# Redesigning a minibinder for a Myroides immunity protein 30 domain

Our target is an immunity protein 30 domain-containing protein from Myroides: MKTTEDLALQLFTTRLMTSEEEVEQFEEALALLYQQEKIEHLPLFLSVLDDRTEQEEVMYGVLHAIESYASTLGFSKYIELILAAMDSFQEQAEEWKELIFLRMINSEACFDDLLRLVSQQHKEELKEELRLIFLRIIQRNEAKFGSSCRLLLSALDHSN

We start from this 63-residue minibinder: PKLTKEEYQELFRKARQLYFDGNNEESYEVLRYIKANISAEDFLEAMYYFFGGPFGDEVLAKV

Modelled complex:
Amino acid sequence: MKTTEDLALQLFTTRLMTSEEEVEQFEEALALLYQQEKIEHLPLFLSVLDDRTEQEEVMYGVLHAIESYASTLGFSKYIELILAAMDSFQEQAEEWKELIFLRMINSEACFDDLLRLVSQQHKEELKEELRLIFLRIIQRNEAKFGSSCRLLLSALDHSN
Amino acid sequence: PKLTKEEYQELFRKARQLYFDGNNEESYEVLRYIKANISAEDFLEAMYYFFGGPFGDEVLAKV
């Protein structure tokens, strides 16, 4: 029987999915961790996102496991957990990190909760990281995201 | 004519990328095309596979 630690290691070490065996091992560990439905697994799922993966489609399974917490906990708690676990992202996960926030920003149901929780952030390192994320999203599509992201940037500037 | 599984999966990937780029209406037009050319069951299954649950529900309401 594989422990949570064994499954987490299996997931992390196979995340680049350079072979069919690595894909199978990744999918196995993901399914077994996901079915446990534990909130404390959220940072673990964040830590295995990697822009270098050869199997982007399989990695979307991790994204969807992460986002499933919004379905069970509601958007406000989901965003709170993501912001609390920002340090779990690998340096090579910048596009996945951007996508997580972009999907919140692009959601009519989620945006007001995001804006409120961003306005409550006090750690300067986190606020700077969020600024860079929102600026990258503006650069992706200013016509679509500019107004929303500028509200978020303003909220960061006025938070204590 | 009906789309094959390979064809509609590729179109779903295109629609997902359009959505990620913020080109929402273009994404919805691709999704509407797929919806008209495969079964409702296959469309819903693929919708949740490619877009996920909570945000996918919001997109589904648009198409």

The site is mostly helical. The binder's first helix reaches target Glu57, Tyr60, Leu99, Leu102, Asn106 and Arg140. Its third meets Glu57, His64 and Arg103, and its fourth lies against Glu67, Phe75, Met104 and the loop around Ser107.

All structures and outcomes here come from computation, with no assay behind them. At each step, a script makes replacements in the best binder so far, which we call the baseline.

## Gly22Tyr and Pro54Ser

This pair is predicted to bind far worse, and yields no reliable pose. In the baseline, binder Gly22 sits in a loop grazing target Asn141, Lys144 and Phe145, while Pro54 rests on target Glu67, Ala70 and Phe75. Tyrosine may crowd the loop, and serine gives up proline's rigid nonpolar ring. Either could be responsible.

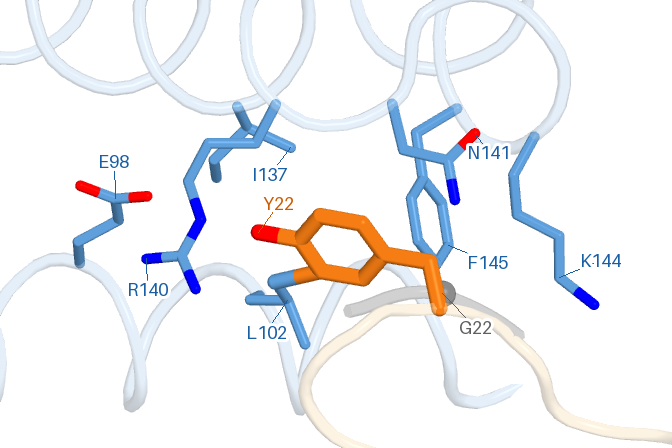
Gly22Tyr near target Asn141, Lys144 and Phe145, with the old side chain gray, the new one orange and target residues blue. Each close-up shows one of several predicted models, with close polar atoms joined by dashes; the text follows the consensus of the predictions, so the two can differ.

## Arg16Val, Tyr49Trp, Phe51Leu and Glu58Asp

Together these rank far lower. Binder Arg16 normally forms a salt bridge with target Glu57, which valine cannot do. Tyr49 also lies against Glu57, Phe51's backbone hydrogen-bonds to target Arg103, and Glu58 bonds to target Ser107. With so much disturbed and no trustworthy new pose, we cannot apportion the loss.

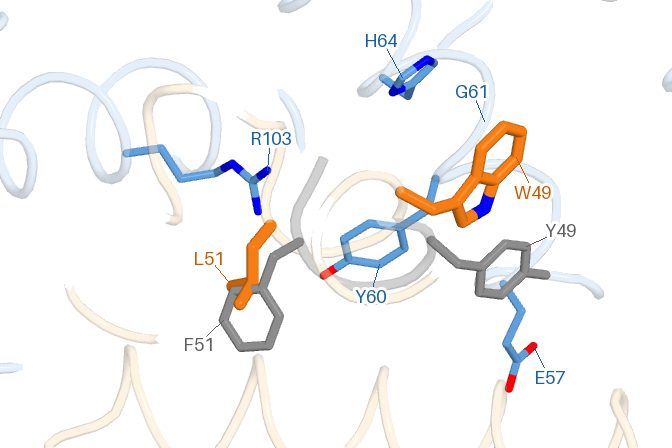
Tyr49Trp and Phe51Leu beside target Glu57, His64 and Arg103.

## Arg16Glu and Phe50Leu

The modelled interaction gets much weaker, and the binder's placement becomes uncertain. Binder Arg16, in helix 1, and Phe50, in helix 3, both contact target Glu57. Glutamate would turn a charge attraction into a repulsion, a plausible cause, although leucine also offers less packing surface.

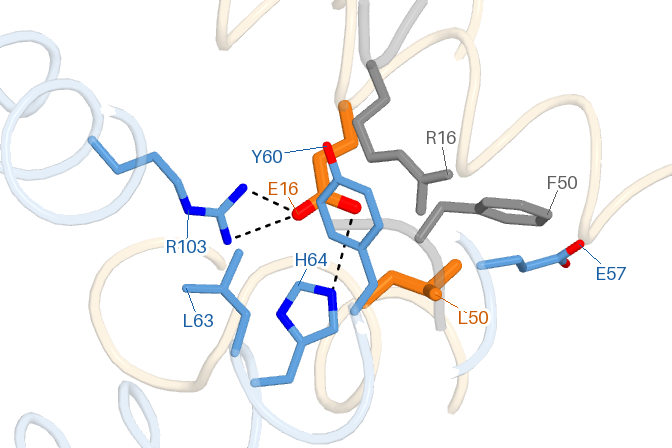
Arg16Glu and Phe50Leu near target Glu57 and Tyr60.

## Phe20Leu, Tyr48Gln, Phe50Leu and Glu58Phe

This combination is predicted to be very damaging. In the baseline, binder Phe20 leans on target Leu99, Leu102 and Arg140, Tyr48 brushes His64, and Phe50 meets Glu57. Phenylalanine at 58 cannot make glutamate's hydrogen bonds to the target's Ser107 loop. That may matter, but we have no dependable structure to check.

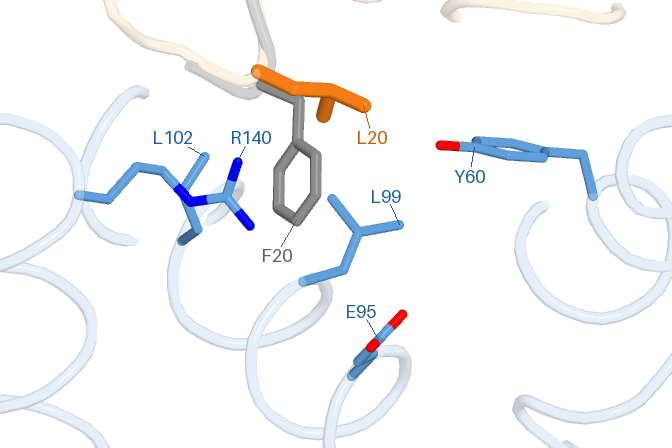
Phe20Leu among target Leu99, Leu102 and Arg140.

## Phe51Tyr and Glu58Asp

These two rank far below the baseline, with no convincing pose. Both look conservative: one adds a hydroxyl near target Arg103, and the other shortens an acid by one carbon. Binder Glu58 bonds to both target Ser107 and the backbone of Glu108, so we might infer that its reach matters, though the tyrosine could also be at fault.

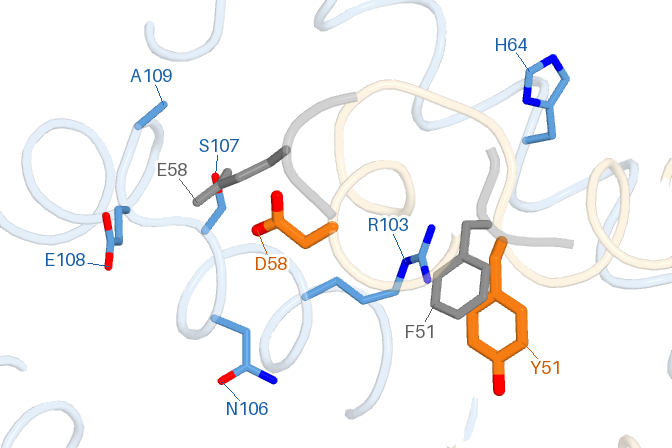
Phe51Tyr and Glu58Asp near target Arg103, Ser107 and Glu108.

## Phe20Trp, Phe50Met and Glu58Gln

Predicted binding is far worse here. Tryptophan needs more room by target Leu99 and Leu102, methionine replaces a flat ring against Glu57, and glutamine keeps the length of binder Glu58 but drops its charge. No credible complex emerges to separate these effects.

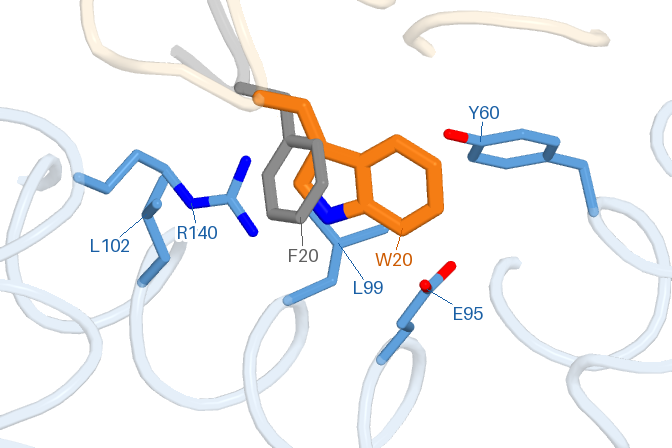
Phe20Trp beside target Tyr60, Leu99 and Leu102.

## Gly22Ile, Asn24Asp and Pro54Ala

The trio ranks far lower and cannot be placed with confidence. Isoleucine may restrict the binder's glycine loop, aspartate adds charge where Asn24 bonds to target Asn106, and alanine offers less surface to target Ala70 and Phe75. Gly22 and Pro54 have now changed together twice, so their roles remain entangled.

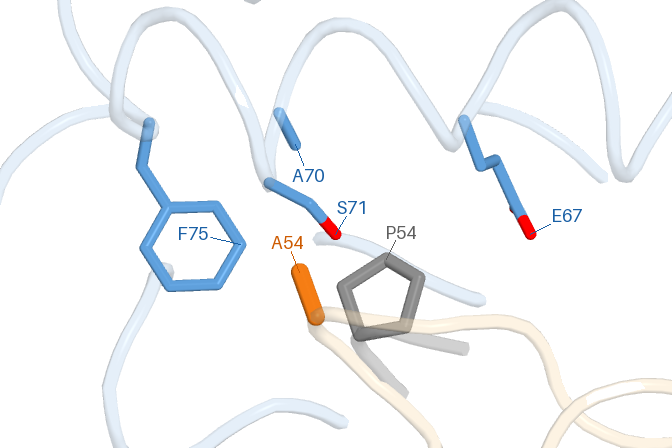
Pro54Ala facing target Glu67, Ala70 and Phe75.

## Tyr49Met and Gly52Glu

The modelled interaction again gets much weaker, but we have contacts to inspect. Binder Glu52 packs against target His64 and hydrogen-bonds to it, where glycine used only its backbone. Met49, however, loses tyrosine's packing on Glu57 and backbone bond to His64. Elsewhere, binder Phe20 leaves target Leu102, and Phe51 loses its bond to Arg103. The local gain apparently cannot cover the wider losses.

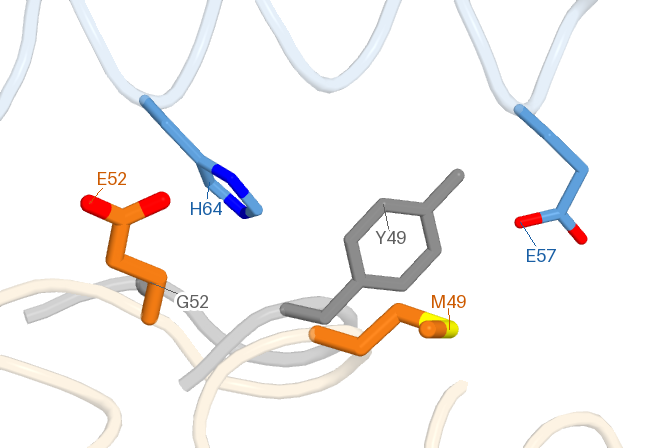
Tyr49Met and Gly52Glu with target Glu57 and His64.

## Arg16Met, Gly22Glu, Phe51Asn and Glu58Leu

These four are predicted to be highly damaging, leaving the pose unresolved. Nonpolar residues replace the binder's partners for target Glu57 and Ser107, while the glycine loop gains a charge and helix 3 loses an aromatic ring. Any of these could contribute.

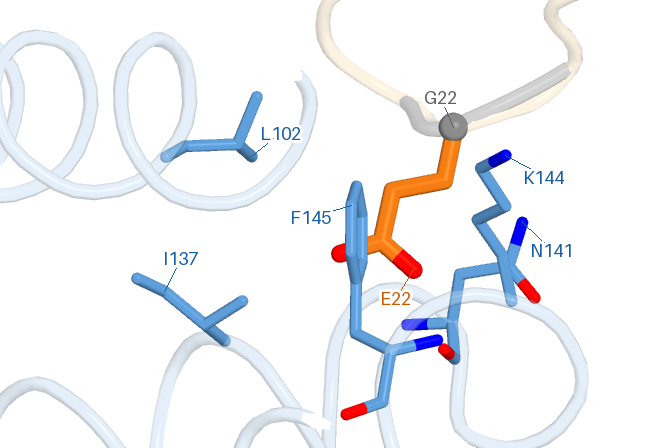
Gly22Glu near target Asn141, Lys144 and Phe145, with the variant laid onto the earlier design's pose.

## Phe20Leu, Tyr49Lys and Phe55Glu

This variant is expected to bind far worse, and has no reliable pose. Binder Phe55 normally nestles among target Glu67, Phe75, Arg103, Met104, Ser107 and Cys110. Burying an acid in that partly nonpolar pocket is probably costly, although the rings at 20 and 49 disappear too. The starting design is still our baseline.

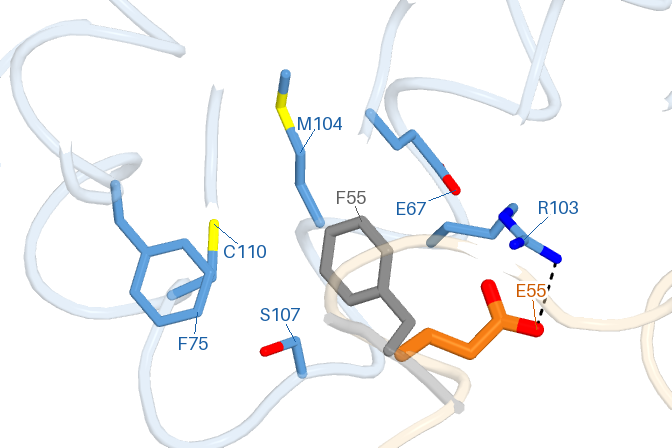
Phe55Glu amid target Glu67, Phe75, Met104 and Cys110.

## Tyr19Phe and Asn23Phe

This pair is predicted to bind better and becomes the baseline. Binder Phe19 packs against target Asn106 just as tyrosine did. In the nearby loop, Phe23 gives up asparagine's hydrogen bond to target Asn141 and only skims that residue. The contacts do not explain the gain.

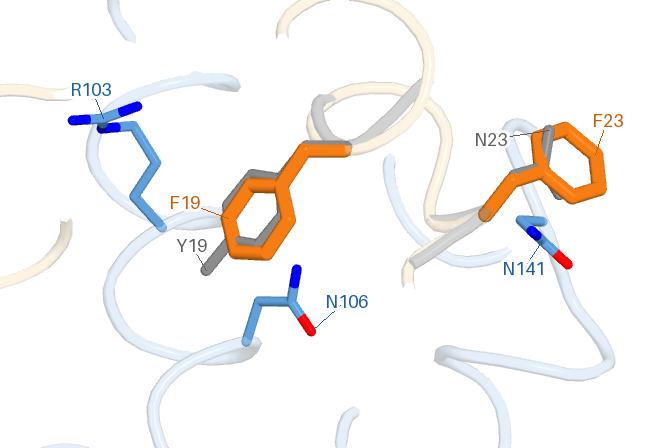
Tyr19Phe and Asn23Phe near target Asn106 and Asn141.

## Phe19Tyr, Phe20Glu and Asn24Asp

The modelled interaction gets stronger, and we carry all three forward. Binder Tyr19 returns, still against target Asn106. Glu20 gives up packing on target Leu102 and Arg140 but keeps Leu99, adds packing and a hydrogen bond with Tyr60, and forms a salt bridge with Arg103. Asp24 retains the bond to Asn106 and pairs with target Lys144. Binder Gly52 and Glu58 also pick up hydrogen bonds, to His64 and the Ala109 backbone.

We can infer that position 20 has polar partners that phenylalanine, leucine and tryptophan are poorly equipped to use, though no variant isolates this. Notice also that Asn24Asp appeared earlier in a set that ranked far lower: a group's outcome need not describe each member.

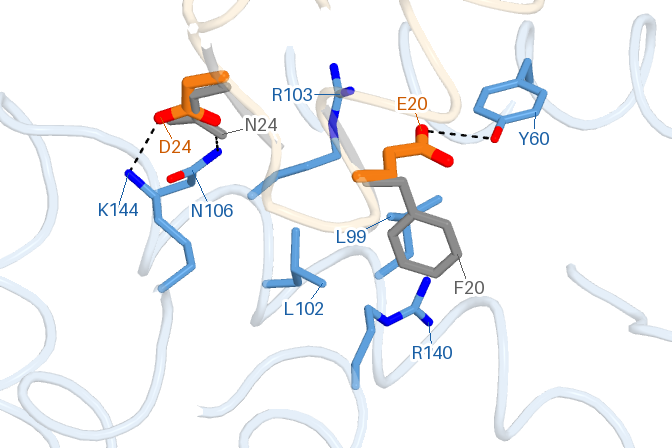
Phe20Glu and Asn24Asp with target Tyr60, Arg103, Asn106 and Lys144.

## Phe12Met, Asp24Asn, Met47Phe and Gly53Ala

These are predicted to be advantageous, giving a new baseline. Binder Asn24 keeps its bond to target Asn106 but loses the Lys144 salt bridge. Positions 12 and 47 make no lasting target contact before or after, and Ala53 now lightly touches target His64, Glu67, Ser68 and Ser71.

Binder Tyr19 gains backbone-mediated hydrogen bonds with Asn106, and Glu58 packs against Glu108. Meanwhile Tyr49 and Phe50 stop packing on Glu57, and Gly52 loses its His64 bond. Perhaps changes within the binder adjust how it sits, but the contacts single out no cause.

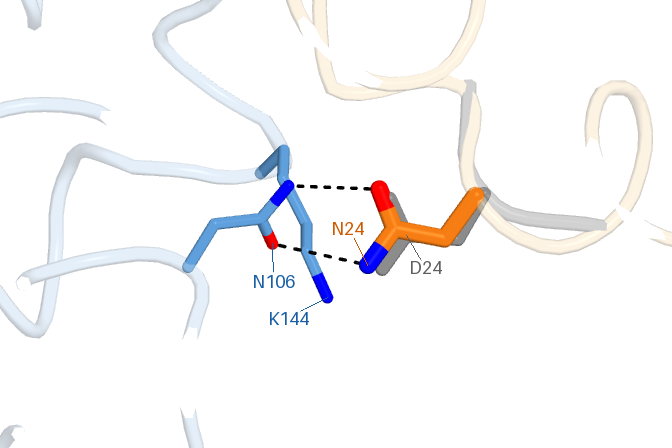
Asp24Asn beside target Asn106 and Lys144.

## Arg16His and Glu58Asp

The pair ranks lower, so the baseline stays. Binder His16 still lies on target Tyr60 and now bonds to Arg103, but the Glu57 salt bridge is gone, as is binder Arg13's packing there. Asp58 keeps the Ser107 hydrogen bond while losing its packing and its bond to the Glu108 backbone. Both shorter side chains seem to miss their old partners, and new contacts from binder Phe50 and Phe55 do not make up the difference.

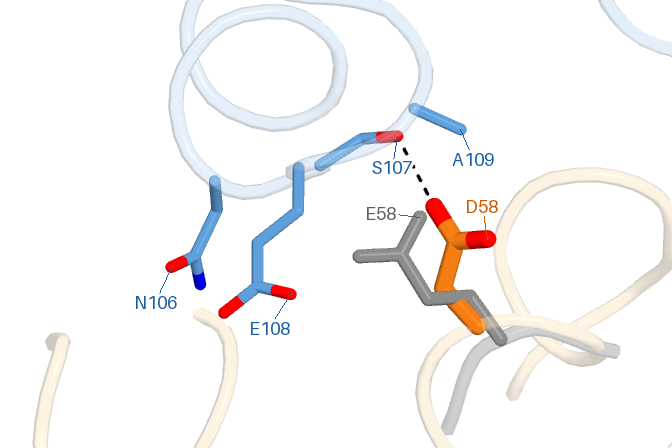
Glu58Asp facing target Ser107, Glu108 and Ala109.

## Tyr19His, Tyr49Lys and Pro54Trp

We predict worse binding and keep none of these. Binder His19 still hydrogen-bonds to target Asn106 but no longer packs against it. Lys49, like the baseline's tyrosine, makes only glancing contact. Trp54 keeps target Glu67 but trades Ala70 and Phe75 for Ser68 and Ser71. Lost packing at 19 and 54 is a reasonable explanation.

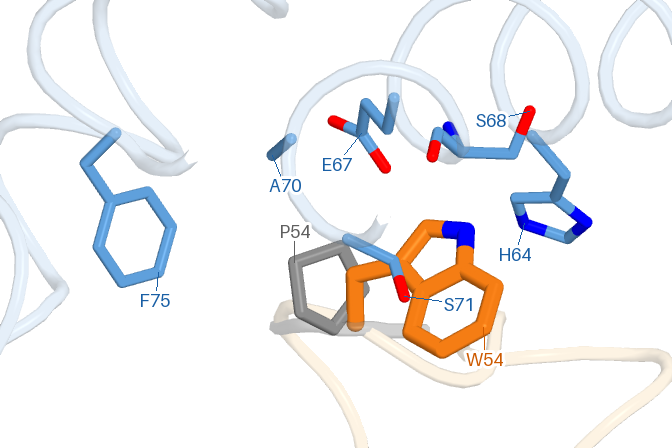
Pro54Trp among target Glu67, Ser68, Ala70, Ser71 and Phe75.

## Arg13Tyr and Gln17Tyr

These are predicted to be tolerated, ranking about level with the baseline, which we retain. Binder Tyr13 preserves the packing on target Glu57 without arginine's salt bridge, and Tyr17 loses a faint contact with Arg140. Tyr19 also drops a bond to the Asn106 backbone. Arg13's charge appears dispensable, perhaps because Arg16 remains to pair with Glu57.

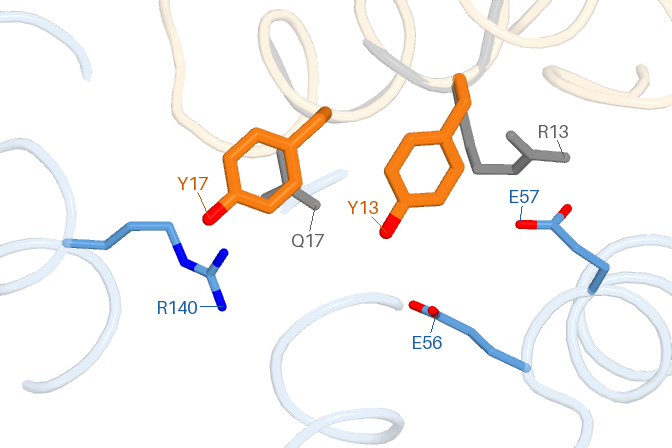
Arg13Tyr and Gln17Tyr near target Glu57 and Arg140.

## Arg16Ile and Phe55Tyr

The modelled interaction weakens, and the baseline holds. Binder Ile16 keeps the packing on target Tyr60 but cannot form the Glu57 salt bridge. Tyr55 stays in its pocket yet loses target Cys110, possibly because the hydroxyl fits poorly. Binder Phe50 gains contacts with Glu57 and His64, while Tyr19 loses a bond to Asn106. Either replacement could account for the decline.

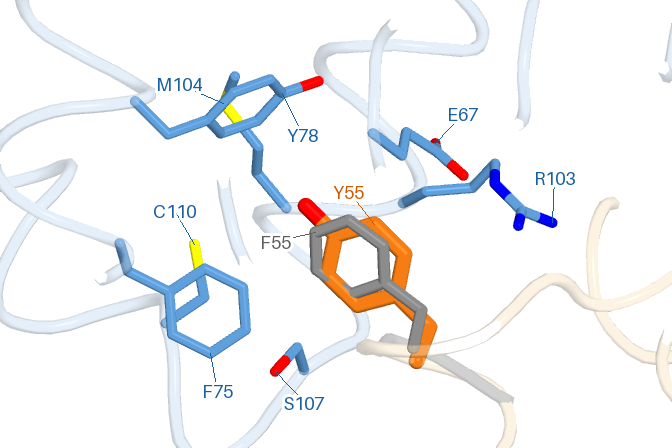
Phe55Tyr amid target Phe75, Met104 and Cys110.

## The final design

The best design overall carries Phe12Met, Phe20Glu, Asn23Phe, Met47Phe and Gly53Ala. It ranks far above the start, with a confidently predicted interface.

Here is its sequence: PKLTKEEYQELMRKARQLYEDGFNEESYEVLRYIKANISAEDFLEAFYYFFGAPFGDEVLAKV

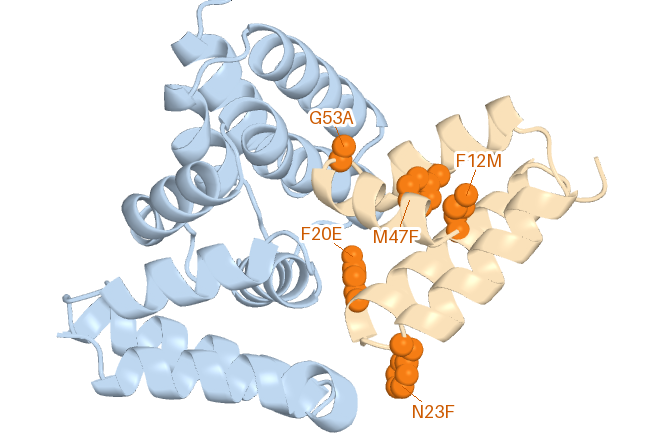
The final complex, with the target pale blue, the binder pale orange and side chains that differ from the start as orange spheres.

## What this target wants

On the binder's first helix, the predictions favor complementary charges: Arg16 for target Glu57, Glu20 for Arg103 and Tyr60, and Asp21 for Arg140. Target Asn106 is best served by an aromatic ring at binder position 19 and a hydrogen-bonding partner at 24. Position 13 accepts either arginine or tyrosine.

At the other end, they favor compact Pro54 against target Ala70 and Phe75, and Phe55 in the pocket lined by Met104 and Cys110. Binder Phe51 bonds to Arg103 through its backbone, a full-length glutamate at 58 reaches the Ser107 loop, and Lys62 pairs with Glu108.

The predictions argue against removing the charge at 16, shortening or neutralizing 58, making 55 more polar, or replacing Pro54. Variants altering Gly22, Tyr49, Phe50 or Phe51 also rank lower. Because every step combines replacements, these preferences are inferences, and each would need testing alone.